The target is the DNA binding domain-containing protein of the bacterial methylated-DNA-[protein]-cysteine S-methyltransferase family.

Target sequence: MQGKVQQTEFYRKIVAVVCSIPPGRVASYGQVAALAGFPGYARHVSRVLRAVPDGDEVPWHRVLSAEGRVRIPHAAGAQVQRQLLLQEGVAVDGRRVDLKRFGWDPFAGK

Starting minibinder sequence: QSISPLESLNVLMKAVKKKVKKGEFDYMTRSIIKFFIRQYEKNGQKELLQKLIDFLKSQGIEYRREGNKIFLKLIKRQ

The predicted pose of the binder on its target:
């Protein structure tokens, strides 16, 4: 029971952080994990994003690698992520987003 | 090195078929399909939309609308 409650809390906190990324900003997998209270758990963020229930909308397209790279297992998926970012005013240069320019700062404007 | 809308659809359909076969019909795959559906609707590309819907049905994937939300559900046969 406690293990499942902790796993559920991990998933909820990761999703909450990703949903907090504003349009036009991006975050790395590691940043998402750290902000959720689980530094070092970057590799688990993608697993959480794949487990989101149908009908919920989570802006997975705003989560990138630490290098700012668009890395998607589908060729069509990489194009979708790029298009969603471009629609939000995020410049995508080939496969890269400049995290210094477009990186999310959750402490700004609070 | 552009690819046509039909070529893009074929790439998507091949990838979805692989995901369904592996039991990996996850949220990101559903989100990618929804993006294509919305783009075809926005651009009036009815033939591409119908081809995608027919493909989803062939894979056991139910397509449903509730307002602006699109639901894609893999129907289990036991």
């Amino acid at each position: 029971m406690q293990g499942k409650v902790q796993q559920t809390e991990f998933y909820r906190k990761i999703v909450a952080v990703v949903c907090s990324i504003p349009p036009g900003r991006v975050a790395s997998y590691g940043q998402v994990a750290a902000l959720a209270g689980f530094p070092g758990y970057a590799r688990h963020v993608s697993r959480v994003l794949r487990a989101v229930p149908d009908g919920d909308e989570v802006p997975w397209h705003r989560v990138l690698s630490a290098e700012g790279r668009v890395r998607i297992p589908h060729a069509a998926g990489a194009q979708v992520q790029r298009q969603l970012l471009l629609q939000e005013g995020v410049a995508v240069d080939g496969r890269r987003v400049d995290l210094k320019r477009f990186g999310w700062d959750p402490f700004a404007g609070k | 090195q552009s690819i046509s809308p039909l070529e893009s659809l074929n790439v998507l359909m091949k990838a979805v078929k692989k995901k369904v076969k592996k039991g990996e019909f996850d949220y990101m795959t559903r989100s990618i399909i929804k993006f294509f559906i919305r783009q075809y609707e926005k651009n009036g590309q009815k033939e591409l939309l119908q081809k995608l819907i027919d493909f989803l049905k062939s894979q056991g994937i139910e397509y449903r609308r509730e307002g602006n939300k699109i639901f894609l559900k893999l129907i289990k046969r036991q």

All structures and outcomes here are computed predictions, with no experimental check.

The first design is Y27T/S31Y/L72H. On the binder's second helix, Y27 lies against target R50, V52, V58 and W60 and hydrogen-bonds to the backbone of R50, D56 and V58, while S31 hydrogen-bonds to W60. Binder L72, on the second strand, makes a backbone hydrogen bond to target D54. The calculation disfavors the combination and cannot place it reliably on the target. Threonine may be too short to stand in for Y27, or tyrosine too bulky beside target W60. The starting design remains the template, the best so far on which further replacements are made.

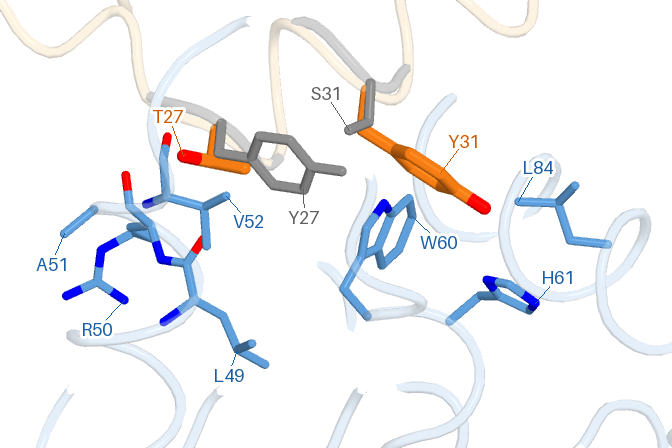
Y27T and S31Y overlaid on the earlier pose near target R50, V52 and W60, with old side chains gray, new ones orange and target residues blue. These views use one predicted model apiece and draw its polar contacts as dashes; the text counts only contacts that most of the models share.

Next comes I3L/I32H/F36Y. Binder I3, in the N-terminal loop, has no consistent contact. On the second helix, I32 touches target W60, H74 and G77, and F36 touches V80. Predicted binding is greatly improved. L3 makes a backbone hydrogen bond to target Q79, H32 sits among target W60, I72, G77 and V80, and Y36 rests on A76 and V80 while hydrogen-bonding to the A76 backbone. Elsewhere, binder S8 bonds to target Q79 and binder M28 reaches R50, although binder S31 loses its bond to W60. The added hydroxyl at 36 plausibly anchors the ring, but no replacement can be credited alone. All three enter the template.

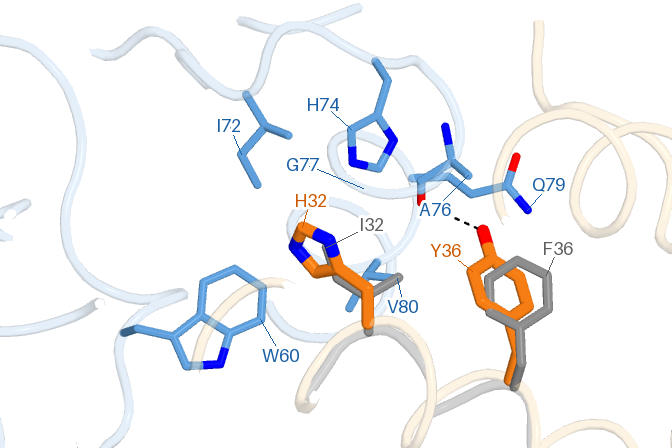
I32H and F36Y with target W60, I72, A76, G77 and V80.

Y27F/R30L/F71V alters the side facing the target loop around D54. Binder Y27 bonds to that loop's backbone, R30 forms a salt bridge with target D54 and a hydrogen bond to the V52 backbone, and F71 covers target D54 and G55. Predicted binding is reduced. F27 keeps its backbone bond to target R50 and lies against A51, V52 and P53, but has no hydroxyl for D56 and V58. Binder L30 and V71 make no lasting contact, and L72 loses its bond to target D54. Binder M28 newly touches target L49, which apparently cannot offset the looser hold on the loop.

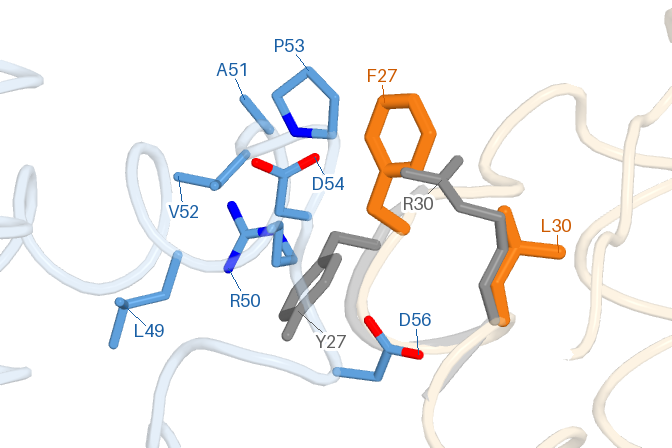
Y27F and R30L with target R50, V52, P53, D54 and D56.

In S2Q/Y36N, binder S2 only grazes target Q79 and R82, whereas Y36 covers A76 and V80 and bonds to the A76 backbone. This design is strongly disfavored by the calculation, which finds no dependable binding mode. Asparagine is probably too small and polar to replace the ring, though a contribution from binder Q2 cannot be excluded.

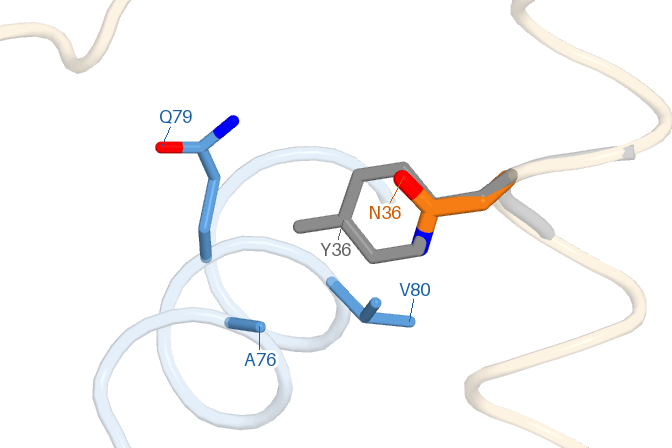
Y36N overlaid on the earlier pose beside target A76, Q79 and V80.

A15G removes a methyl group that touches target H74 from the binder's first helix. Predicted binding is sharply reduced, and the complex can no longer be modelled with confidence. Glycine gives up the contact and also tends to destabilize helices, so both the interface and the fold may suffer.

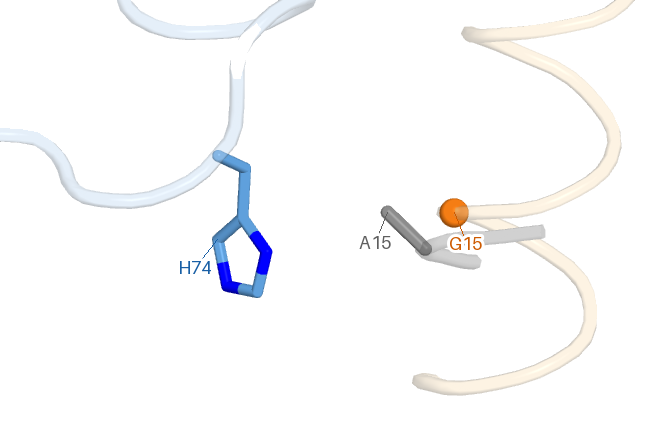
A15G beside target H74.

K69Y changes a lysine on the binder's second strand that only brushes target G55. The calculation disfavors it. Y69 finds no stable partner, binder R30 loses its bond to the target V52 backbone, and binder L72 loses its bond to D54. The old contact is too slight to explain this, though a positive charge may be useful near such an acidic loop.

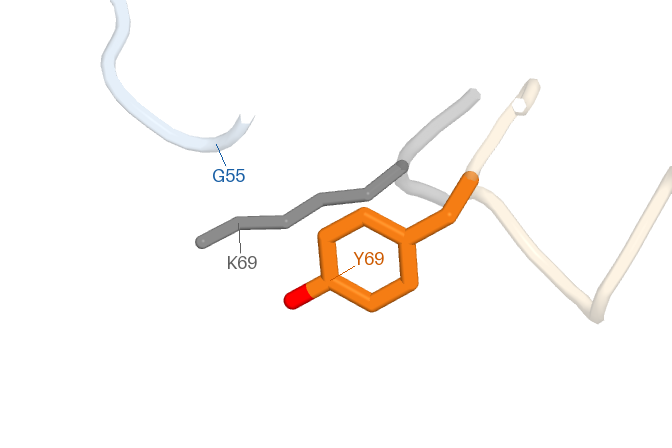
K69Y near target G55.

Y36M exchanges the binder ring that lies over target A76 and V80, and bonds to the A76 backbone, for a flexible nonpolar chain. Predicted binding is greatly reduced, with no reliable placement of the binder. Hydrophobicity alone seems insufficient here. Since phenylalanine serves in the starting design, the flat ring probably matters in its own right.

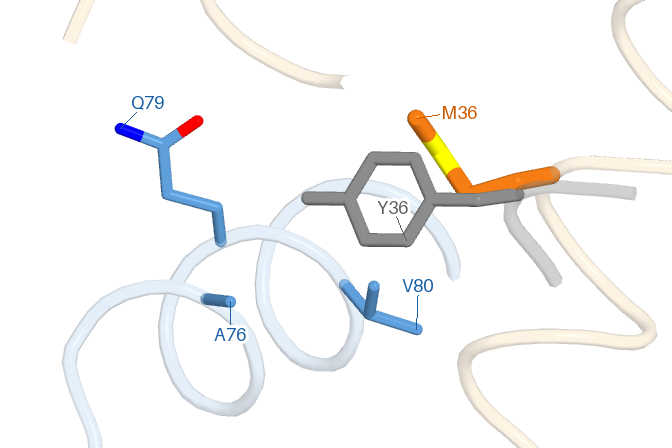
Y36M with target A76, Q79 and V80.

V11S puts a small polar residue on the binder's first helix, where valine touches target A75 and A76. The design is favored by the calculation. S11 gives up A75 but stays against A76 and hydrogen-bonds to its backbone. Backbone groups near the start of a target helix often lack partners, and serine likely satisfies one that valine could only cover. S11 joins the template.

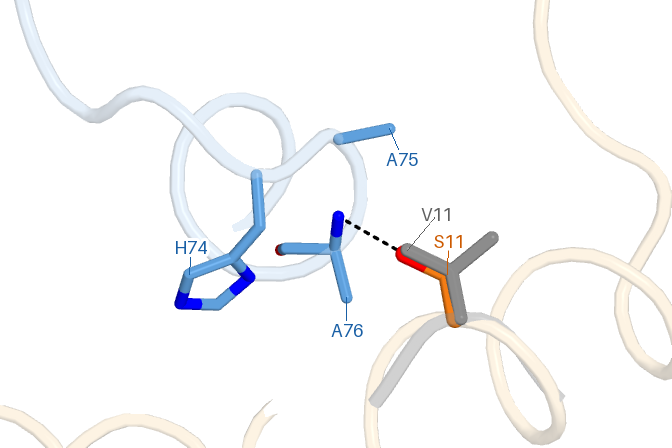
V11S with target H74, A75 and A76.

D26Q/Y27H changes neighbors at the start of the binder's second helix. D26 forms a salt bridge with target R50, and Y27 contacts R50, V52, D56 and W60 while bonding to the backbone of R50, D56 and V58. Predicted binding is reduced. Q26 still touches target R50, but without the charge pairing. H27 retains its contacts with target R50 and V52 and loses those with D56, V58 and W60, presumably because it is shorter than tyrosine. Either loss could account for the result.

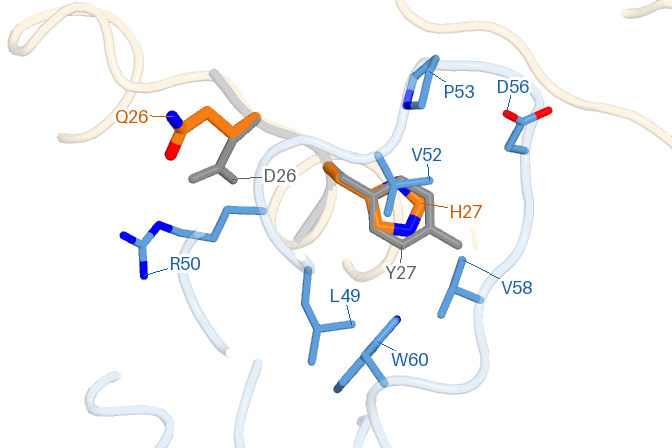
D26Q and Y27H with target R50, V52, D56, V58 and W60.

A15M/F35V/K73E spans both binder helices and the second strand. A15 touches target H74, F35 lies across target V80, Q83 and L84, and K73 has no regular contact. The calculation strongly disfavors the design and yields no trustworthy complex. Methionine may crowd target H74, while valine covers less surface than phenylalanine and suits a helix less well. The effect of the charge reversal cannot be separated from these.

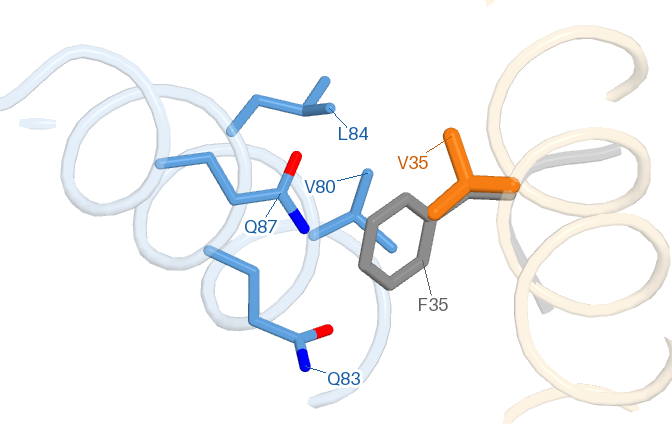
F35V with target V80, Q83, L84 and Q87.

Y36Q replaces the binder tyrosine, which in the current template lies on target A76 and V80 and hydrogen-bonds to both Q79 and the A76 backbone. Predicted binding is heavily reduced, and the binder's position becomes uncertain. Glutamine can form hydrogen bonds but offers little nonpolar surface. Together with the asparagine and methionine results, this suggests that the site needs an aromatic ring.

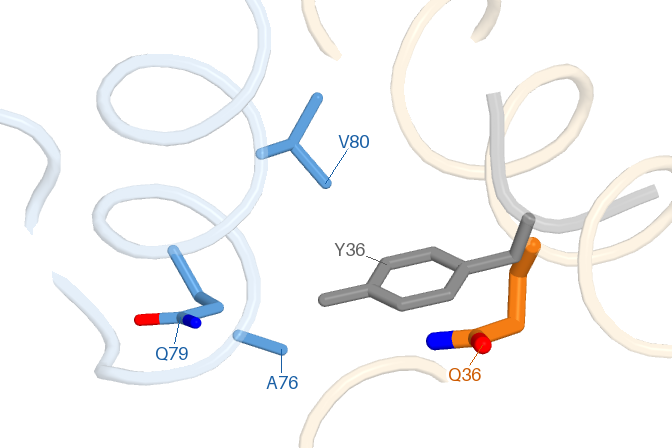
Y36Q with target A76, Q79 and V80.

L12A/A15M/F35V shortens binder L12, which touches target A76 from the first helix, and again changes A15, beside target H74, and F35, over V80, Q83 and L84. It is strongly disfavored by the calculation, with no well-defined complex. A15M/F35V has now fared badly with two different companions, which casts suspicion on the pair without showing which member is responsible.

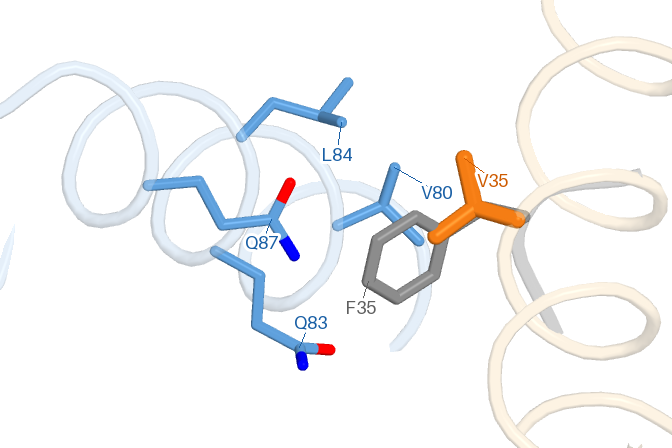
F35V against target V80, Q83, L84 and Q87.

M28I concerns a residue on the binder's second helix that contacts target R50 and W60. Predicted binding is improved. I28 keeps both partners and also reaches target L49. A branched, less flexible side chain probably fits this largely nonpolar patch more snugly and gives up less freedom in doing so. The template takes on I28.

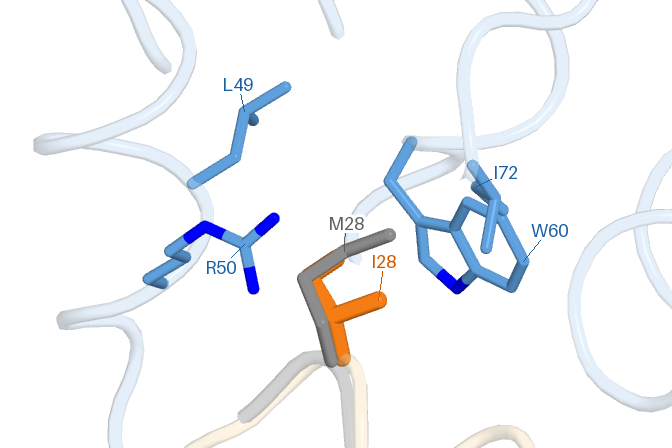
M28I with target L49, R50, W60 and I72.

L12I swaps a binder leucine, now only in marginal contact with target A76, for its isomer. Predicted binding is essentially unchanged. I12 sits more fully against target A76, and binder L3 and S8 gain contacts with target Q79, the latter a hydrogen bond. These additions bring no clear benefit, and the template keeps L12.

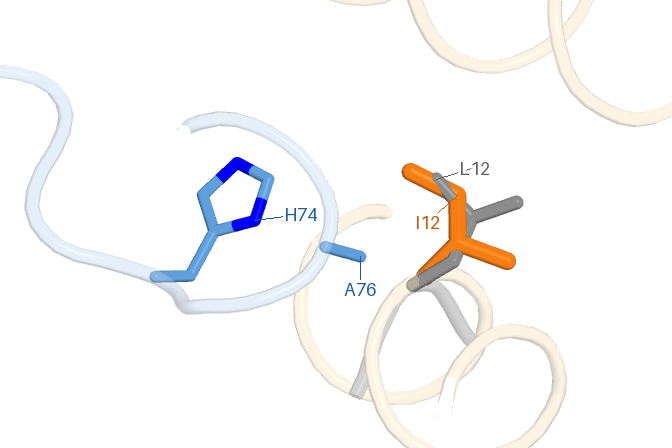
L12I with target H74 and A76.

Y27M/Y36M replaces both tyrosines on the binder's second helix, Y27 bonded to the target backbone at R50, D56 and V58, and Y36 bonded to A76 and Q79. The calculation strongly disfavors it. The binder shifts, with M27 touching target L49, V52 and W60 without hydrogen bonds, and M36 making no persistent contact. Binder L3 loses its contacts with target A75 and Q79, and binder S11 its bond to A76. Y36M was already very costly alone, so this says little about methionine at 27.

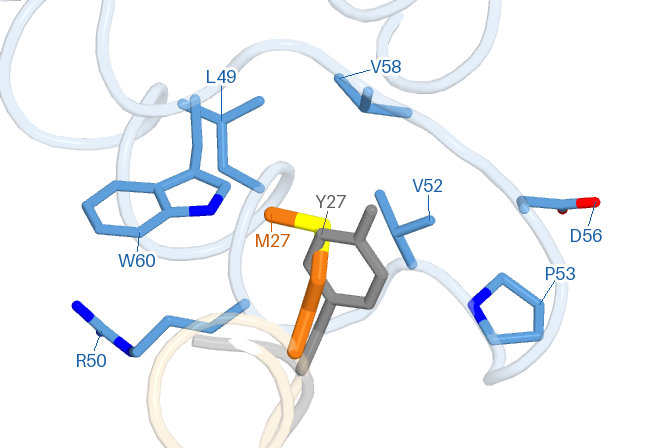
Y27M with target L49, R50, V52, D56, V58 and W60.

In I28K/F35M/L72R, binder I28 lies against target L49, R50 and W60, F35 covers V80, Q83 and L84, and L72 bonds through its backbone to D54. Predicted binding is greatly reduced, and no convincing arrangement emerges. Lysine would bring a positive charge into a nonpolar patch beside target R50, and methionine lacks the broad face of phenylalanine. Both are plausible causes, but none of the replacements is tested alone.

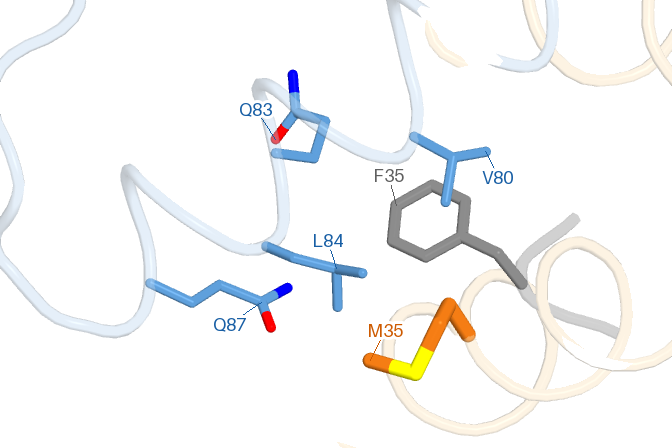
F35M with target V80, Q83, L84 and Q87.

S2D/S31Q replaces binder S2, which has only a glancing contact with target Q79, and S31, which touches and hydrogen-bonds to W60. The calculation favors this design. D2 lies against target Q79, forms a salt bridge with R82 and hydrogen-bonds to Q83. Q31 engages target W60 much as serine did, while binder Y27 loses contact with it. The new charge pair is the more visible explanation, though glutamine's greater helix preference may also help. Both replacements are kept.

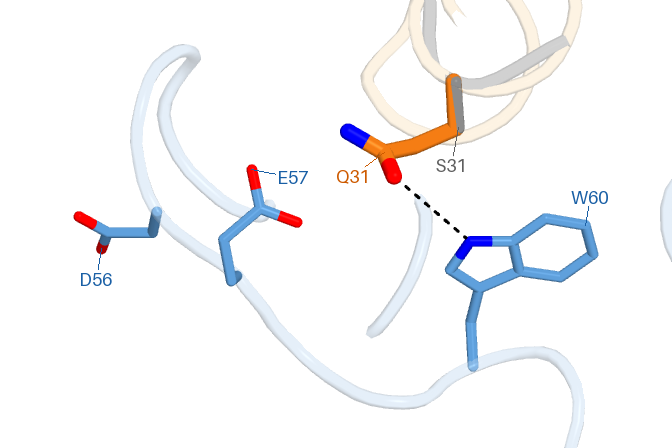
S31Q with target D56, E57 and W60.

The resulting design, S2D/I3L/V11S/M28I/S31Q/I32H/F36Y relative to the start, is the best overall. Its predicted binding is greatly improved over the starting design, and its interface is modelled with confidence.

Final sequence: QDLSPLESLNSLMKAVKKKVKKGEFDYITRQHIKFYIRQYEKNGQKELLQKLIDFLKSQGIEYRREGNKIFLKLIKRQ

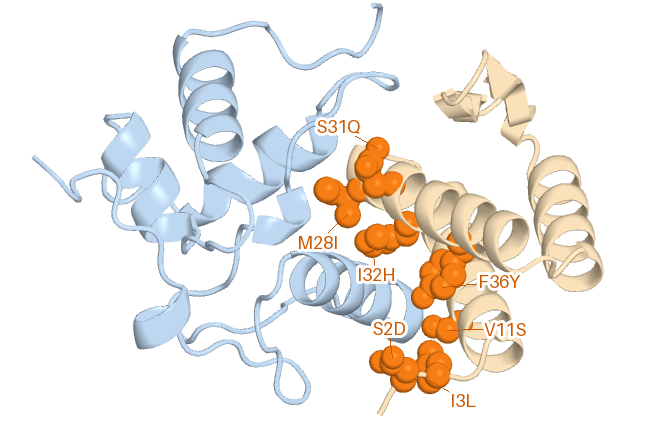
The whole final complex, with the target pale blue, the binder pale orange and side chains that differ from the start as orange spheres.

The predictions favor a binder whose second helix spans the target from R50 and W60 to A76 and L84. The clearest requirement is an aromatic ring at binder 36 over target A76 and V80, with tyrosine adding hydrogen bonds. Single replacements also support isoleucine at binder 28 against target L49, R50 and W60, serine at 11 for the A76 backbone, alanine over glycine at 15 beside H74, and lysine over tyrosine at 69 near G55.

Evidence from combined replacements is less direct. It favors keeping binder Y27 for the target backbone at D56 and V58, F35 over target V80, Q83 and L84, and H32 among target W60, I72, H74 and V80. Binder 31 suits a hydrogen-bonding side chain beside target W60, and L3 and F71 extend the interface to target Q79 and G55, respectively. Complementary charges line the edges, with binder D2 and D26 facing target R82 and R50, and binder R30 and K34 facing target D54.

The calculations argue against non-aromatic residues at binder 36 and glycine at 15. More tentatively, they argue against losing the rings at 27 and 35, adding bulk at 15, placing a positive charge at 28 or weakening the hold on the target's D54 loop.